The target is the competence protein ComK from Evansella.

Target sequence: MNEIILENYRINGQTLAILPVYHIDYQSVVMEGSKTIYVKAKPMKLIESACISGGADYNGRRRAVMCQLDIRRKVPIPVNREKDIYAFPTHSPKQYDCHWLFYSQIFCITPHPDNPNKSQITFINERRLELDIAPWLLVKQMYKTGYVKTKFGLELTDLHSSTKML

Starting minibinder sequence: QQVYFRPTPEQLEKIAKLIETAKTEKGSLLAEILKEAAKMGLTKEQTALLILGVAEVRGEIEDAFSPEDKAELAAIMEEMRKENQ

This is the structural model for those sequences.
């Protein structure tokens, strides 16, 4: 393998997605900008570390969303509101195949051209990700995350989402 | 062939406000939301997914919609699933 494998990874404003993988040497594949990064830590560990770096632990952020908006499952997480980092899971975070997608990096979601029960995600940098997940499930999660952002977002940061949707 | 973009804050807030304010109103809440969403350029399918996302976030959809509206929402979702198969 010629890939760089990191022990940990710091989620940032160019992070597009975190994919769980079953591999002896690494447990996460991170899409960051144009790069693909292999990380030994599990996806949930990366999310937890990013939440702490953003000023509160994962469980506190999750509970805030759950209590204020009465959400109980597949809870979108405001990882770092000031940097506009909102992540949502594709499945229950306890599931081994749970992917994490970064809301502000998504340009659109479409049905996969070869199989309409699969999804194609196009990011704002035009990079693409194919997932074996029904498009309506991902779109509902994306819309749910958009609403979480409207309720938890800072007024000044909302301008970037509107202007970058083009 | 459907393309789903991130929703605007305006679309999200309008849908949420319609759900919140219409709990006591007469007529079909779903029909009103579909009408207002179309003015914002949203398809019936996009609107159904927005409703489900916002209603799930705000709690139970059962408190916001009549049985007739829930049946219509379910029909929209079922048609969407059939088109993907």
């Amino acid at each position: 393998m010629n890939e760089i494998i990191l022990e940990n990874y710091r989620i940032n404003g160019q992070t597009l997605a975190i994919l769980p993988v079953y591999h002896i040497d690494y447990q996460s594949v991170v899409m960051e900008g144009s790069k693909t990064i292999y990380v030994k830590a599990k996806p949930m560990k990366l999310i937890e570390s990013a939440c702490i770096s953003g000023g509160a632990d994962y469980n506190g952020r999750r509970r805030a969303v759950m209590c204020q908006l009465d959400i109980r499952r597949k809870v979108p997480i405001p990882v770092n509101r000031e940097k506009d980092i909102y992540a949502f899971p594709t499945h229950s975070p306890k599931q081994y195949d749970c992917h994490w997608l970064f809301y502000s990096q998504i340009f659109c979601i479409t049905p996969h051209p070869d199989n309409p029960n699969k999804s194609q995600i196009t990011f704002i940098n035009e990079r693409r990700l194919e997932l074996d997940i029904a498009p309506w499930l991902l779109v509902k999660q994306m819309y749910k995350t958009g609403y979480v952002k409207t309720k938890f977002g800072l007024e000044l940061t909302d301008l970037h989402s509107s202007t970058k949707m083009l | 062939q459907q393309v789903y973009f991130r929703p605007t804050p305006e679309q999200l807030e309008k849908i949420a406000k319609l759900i919140e304010t219409a709990k006591t109103e007469k007529g079909s809440l779903l029909a009103e939301i579909l009408k207002e969403a179309a003015k914002m350029g949203l398809t019936k399918e996009q609107t159904a997914l927005l409703i489900l996302g916002v209603a799930e976030v705000r709690g139970e959809i059962e408190d916001a919609f009549s049985p007739e509206d829930k049946a219509e929402l379910a029909a929209i979702m079922e048609e969407m699933r059939k088109e993907n198969q």

All structures here are predicted, and every verdict on binding is computed from them rather than measured.

Consider changing the binder's glutamine 11 to methionine and glycine 53 to valine, which improves predicted binding. Gly53, in helix 3, only grazes the target's Lys140 and Lys144, whereas Val53 packs against both and against Tyr143. Position 11 makes no steady contact before or after. Valine plausibly fills a gap beside the lysines' hydrocarbon stems, though the substitutions are not tested separately. This mutant becomes the parent, the design on which further substitutions are made.

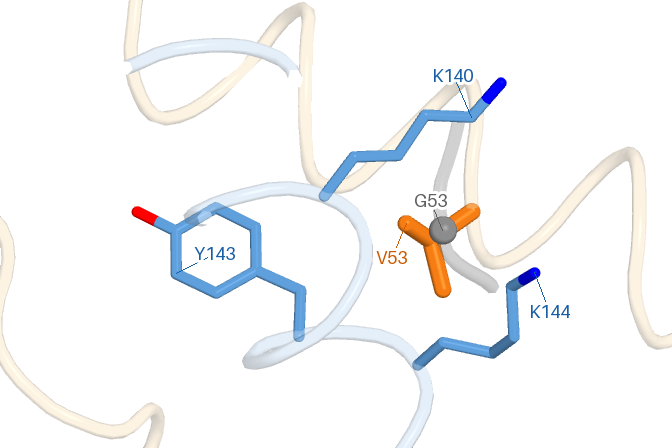
Glycine 53 to valine beside target Lys140, Tyr143 and Lys144, with the old residue gray, the new one orange and the target's residues blue. Throughout, dashed lines are the polar contacts of just the one model drawn; only those that persist from model to model count as bonds in the text.

Against this parent, phenylalanine 5 to isoleucine with arginine 81 to tyrosine is predicted to bind more weakly. Phe5, in the binder's N-terminal loop, rests on Phe107 and Cys108 of a target strand, which Ile5 merely brushes. Tyr81 keeps the arginine's contact with the target's Trp136, so the lost ring at position 5 is the more visible explanation.

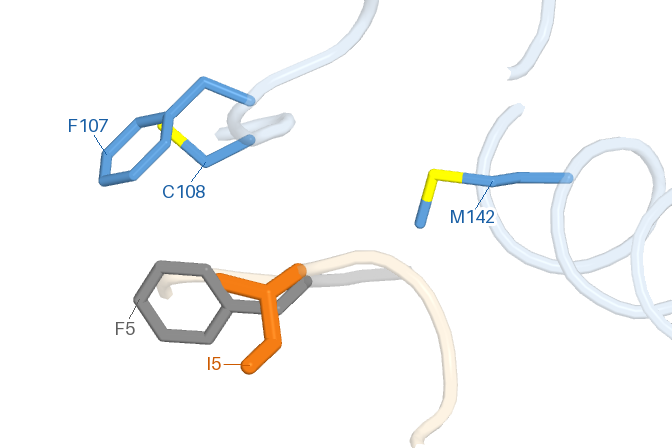
Phenylalanine 5 to isoleucine, with target Phe107, Cys108 and Met142.

If the binder is given glutamine 46 to tyrosine and glycine 59 to asparagine, it is expected to bind far worse than the parent. Position 46 skims the target's Tyr143 either way, and Asn59 packs more closely on the target's Asp70 than glycine does. These contacts do not explain the large drop. Glycine may allow a loop shape that other residues strain, but that is conjecture.

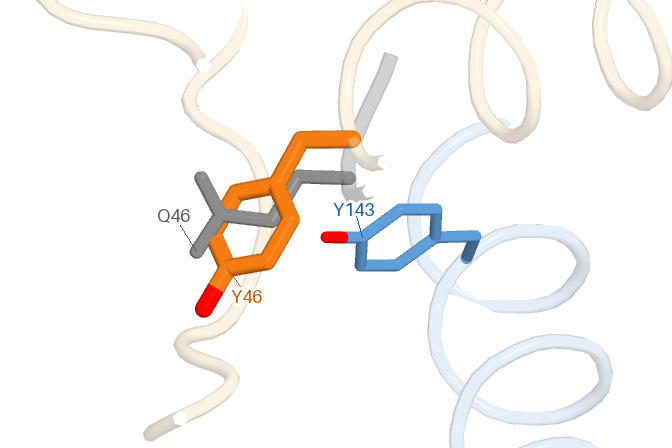
Glutamine 46 to tyrosine, with target Tyr143.

Computationally, the mutant carrying proline 7 to histidine and arginine 81 to glutamate compares unfavorably with the parent. Pro7 nestles against the target's Tyr103 and Tyr143, while His7 finds no steady partner, and Glu81 hardly reaches the target's Trp136. The binder also shifts, moving its Phe5 off the target's Phe107. Proline stacks well on aromatic rings and stiffens a loop, so it may help hold this segment in place.

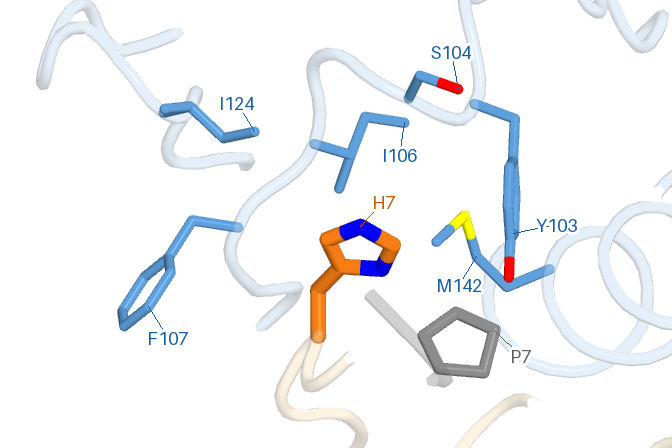
Proline 7 to histidine, with the parent overlaid on the mutant's pose near target Tyr103, Phe107 and Met142.

Consider valine 3 to leucine with arginine 6 to tyrosine, which greatly worsens predicted binding. Arg6 lies against the target's Tyr103, Ser104 and Met142 and hydrogen-bonds to the backbone of Ile106. Tyr6 holds none of these contacts, perhaps because a rigid ring cannot copy arginine's flexible reach. Leu3 keeps the target's Cys108 but loses Thr110, and the binder's Tyr4 loses its backbone hydrogen bond to the target's Ile109.

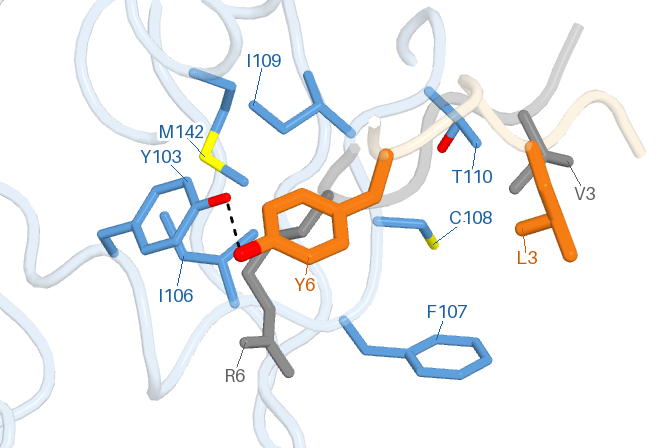
Arginine 6 to tyrosine and valine 3 to leucine, with target Tyr103, Ile106, Cys108, Thr110 and Met142.

Glutamine 2 to phenylalanine with valine 53 to tryptophan, set against the parent, is predicted to be far weaker. The mutant cannot be placed reliably on the target, so its contacts are unknown. In the parent, Gln2 is peripheral, while Val53 sits directly against a target helix, where tryptophan may simply be too large.

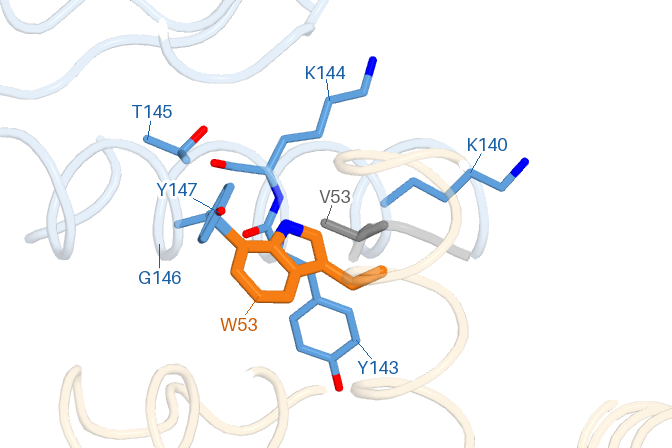
Valine 53 to tryptophan, with target Lys140, Tyr143, Lys144 and Tyr147.

Given arginine 6 to alanine and valine 53 to glutamate, the binder is expected to bind much worse than the parent. Again no trustworthy arrangement emerges. Alanine lacks arginine's length and hydrogen-bonding tip, and glutamate puts a charge where valine makes nonpolar contact. Nearby target lysines need not make a site welcoming to an acid, since their stems are greasy. Either substitution could be responsible.

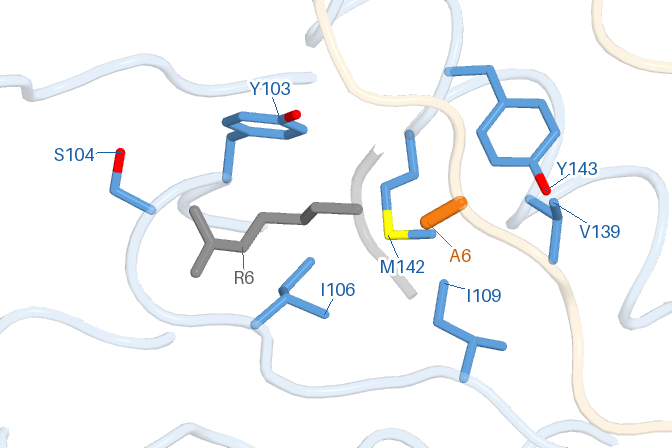
Arginine 6 to alanine, overlaid on the parent's pose near target Tyr103, Ser104, Ile106 and Met142.

As modelled, the binder carrying phenylalanine 5 to leucine and arginine 81 to proline binds less well than the parent. Leu5 keeps the target's Phe107 but gives up Cys108, again suggesting that an aliphatic side chain covers this strand less fully than a ring. Pro81 loses the target's Trp136 and may also disturb the binder's helix 4.

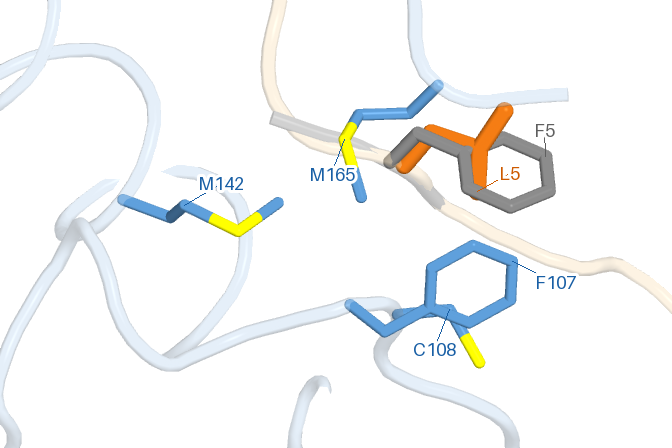
Phenylalanine 5 to leucine, with target Phe107, Cys108, Met142 and Met165.

Consider proline 7 to methionine with glycine 59 to tyrosine, which sharply lowers predicted binding. Met7 retains the target's Tyr143 but not Tyr103, and Tyr59 loses glycine's faint contact with the target's Asp70. Both substitutions remove residues with unusual backbone preferences, so altered loop shape may add to the lost packing.

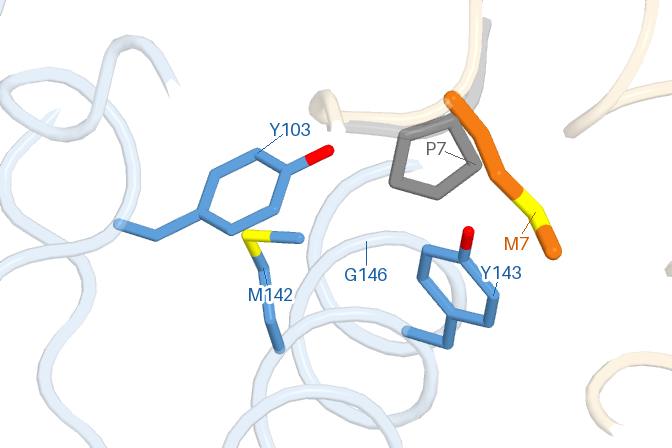
Proline 7 to methionine, with target Tyr103, Met142, Tyr143 and Gly146.

Compared with the parent, leucine 49 to isoleucine with leucine 50 to methionine is predicted to bind more strongly. Leu49 touches the target's Val139 and Tyr143, and Ile49 adds Trp136 and Lys140. Met50 stays on the target's Tyr143. Elsewhere, the binder's Arg6 gains a hydrogen bond to the backbone of target Tyr103, and target Tyr147 gains packing from the binder's Val53 and a hydrogen bond with its Leu12 backbone. Reshaping these hydrophobic side chains seems to seat the binder better, though the credit cannot be divided between them. This mutant becomes the parent.

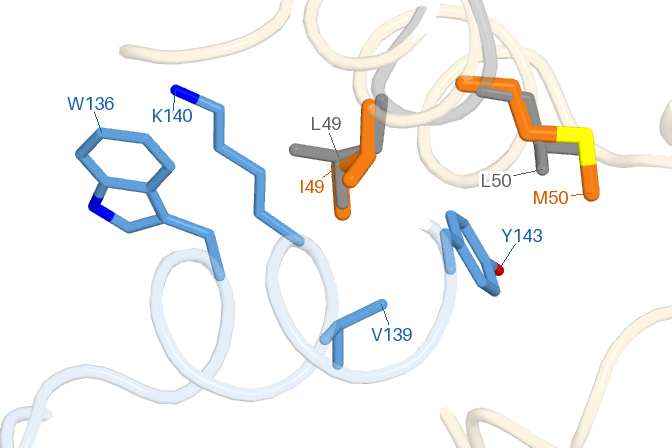
Leucine 49 to isoleucine and leucine 50 to methionine, with target Trp136, Val139, Lys140 and Tyr143.

If this new parent receives isoleucine 19 to arginine and alanine 64 to valine, it is expected to bind far worse. Neither position touches the target steadily before or after, so the interface offers no explanation. Added charge or bulk might upset the binder's own fold.

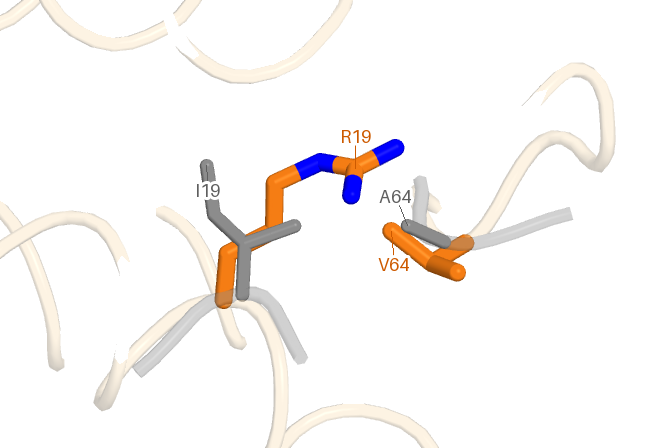
Isoleucine 19 to arginine and alanine 64 to valine, with no target residue near enough to draw.

Computationally, the mutant with glutamine 2 to phenylalanine and tyrosine 4 to leucine falls far short of the parent. Position 2 remains marginal, and Leu4 preserves both the backbone hydrogen bond to the target's Ile109 and the packing on Ile109 and Val139. The losses appear elsewhere: the binder's Phe5 leaves target Phe107, its Arg6 leaves target Ser104, and its Leu12 no longer hydrogen-bonds to target Tyr147. The loop's residues seem to depend on one another for their placement.

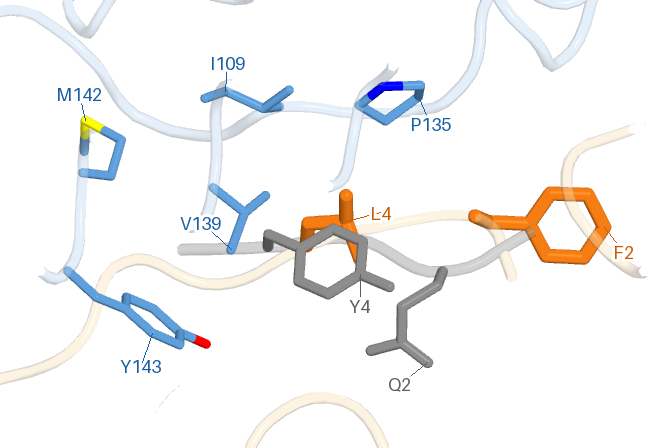
Tyrosine 4 to leucine and glutamine 2 to phenylalanine, with target Ile109, Pro135 and Val139.

Consider arginine 6 to leucine with valine 53 to glutamine, which makes predicted binding much poorer. The complex is too uncertain to read contacts from. Leucine's side chain cannot supply Arg6's hydrogen bonds to the target backbone, and glutamine brings a polar amide to valine's nonpolar seat, so both are plausible causes.

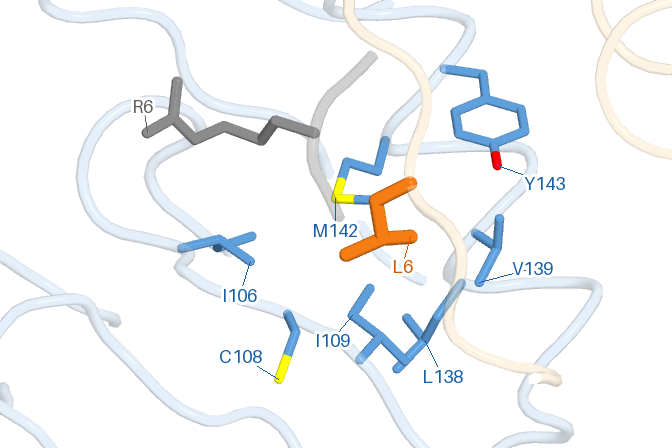
Arginine 6 to leucine, overlaid on the parent's pose near target Ile106, Val139 and Met142.

Relative to the parent, valine 3 to tyrosine with methionine 50 to glutamine is computed to be far weaker. No dependable binding geometry is found. Tyrosine may crowd the spot where Val3 meets the target's Cys108 and Thr110, and glutamine is probably a poorer partner than methionine for the ring of the target's Tyr143.

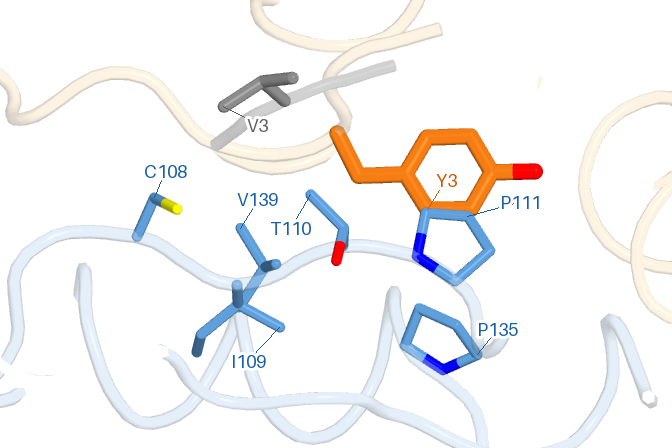
Valine 3 to tyrosine, overlaid on the parent's pose near target Cys108, Ile109 and Thr110.

Given phenylalanine 5 to glutamine and glutamate 56 to methionine, the binder is expected to bind worse than the parent. Gln5 only glances off the target's Phe107 and Cys108. Met56 still packs against the target's Lys144 but, being neutral, forfeits glutamate's salt bridges to Lys140 and Lys144. Either loss could account for the decline.

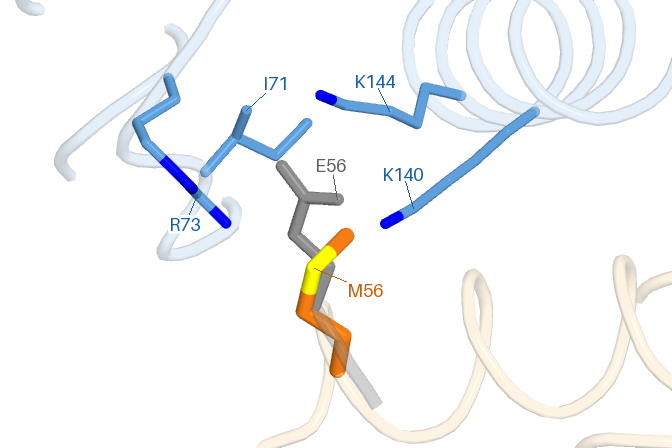
Glutamate 56 to methionine, with target Ile71, Arg73, Lys140 and Lys144.

The best design overall carries glutamine 11 to methionine, leucine 49 to isoleucine, leucine 50 to methionine and glycine 53 to valine. It is predicted to bind better than the starting design, and its interface is modelled with confidence.

Final sequence: QQVYFRPTPEMLEKIAKLIETAKTEKGSLLAEILKEAAKMGLTKEQTAIMILVVAEVRGEIEDAFSPEDKAELAAIMEEMRKENQ

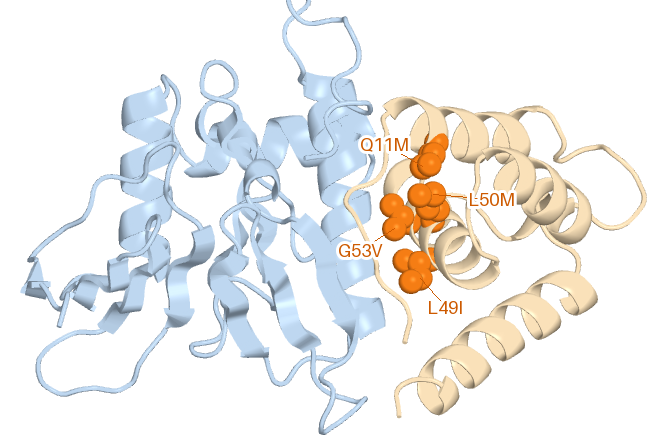
The final complex, with the target pale blue, the binder pale orange and the side chains that differ from the start as orange spheres.

The predictions favor a binder that grips ComK mainly through its N-terminal loop and helix 3, although paired substitutions leave each single preference an inference. In the loop, they favor a compact Val3 and aromatic Tyr4 and Phe5 along the target strand from Phe107 to Thr110. Arg6 supplies hydrogen bonds to the target backbone, and a rigid Pro7 meets the target's Tyr103 and Tyr143.

On helix 3, they favor hydrophobic Ile49 and Met50 and a small, nonpolar Val53 against the target helix from Trp136 to Tyr147, with an acidic Glu56 pairing with its lysines. The binder's Leu12 and Arg81 add support at the target's Tyr147 and Trp136, respectively. The predictions argue against bulky or polar residues at binder position 53, against replacing Phe5, Arg6 or Pro7, and against assuming that binder positions with little target contact, such as 19, 59 and 64, are free to change.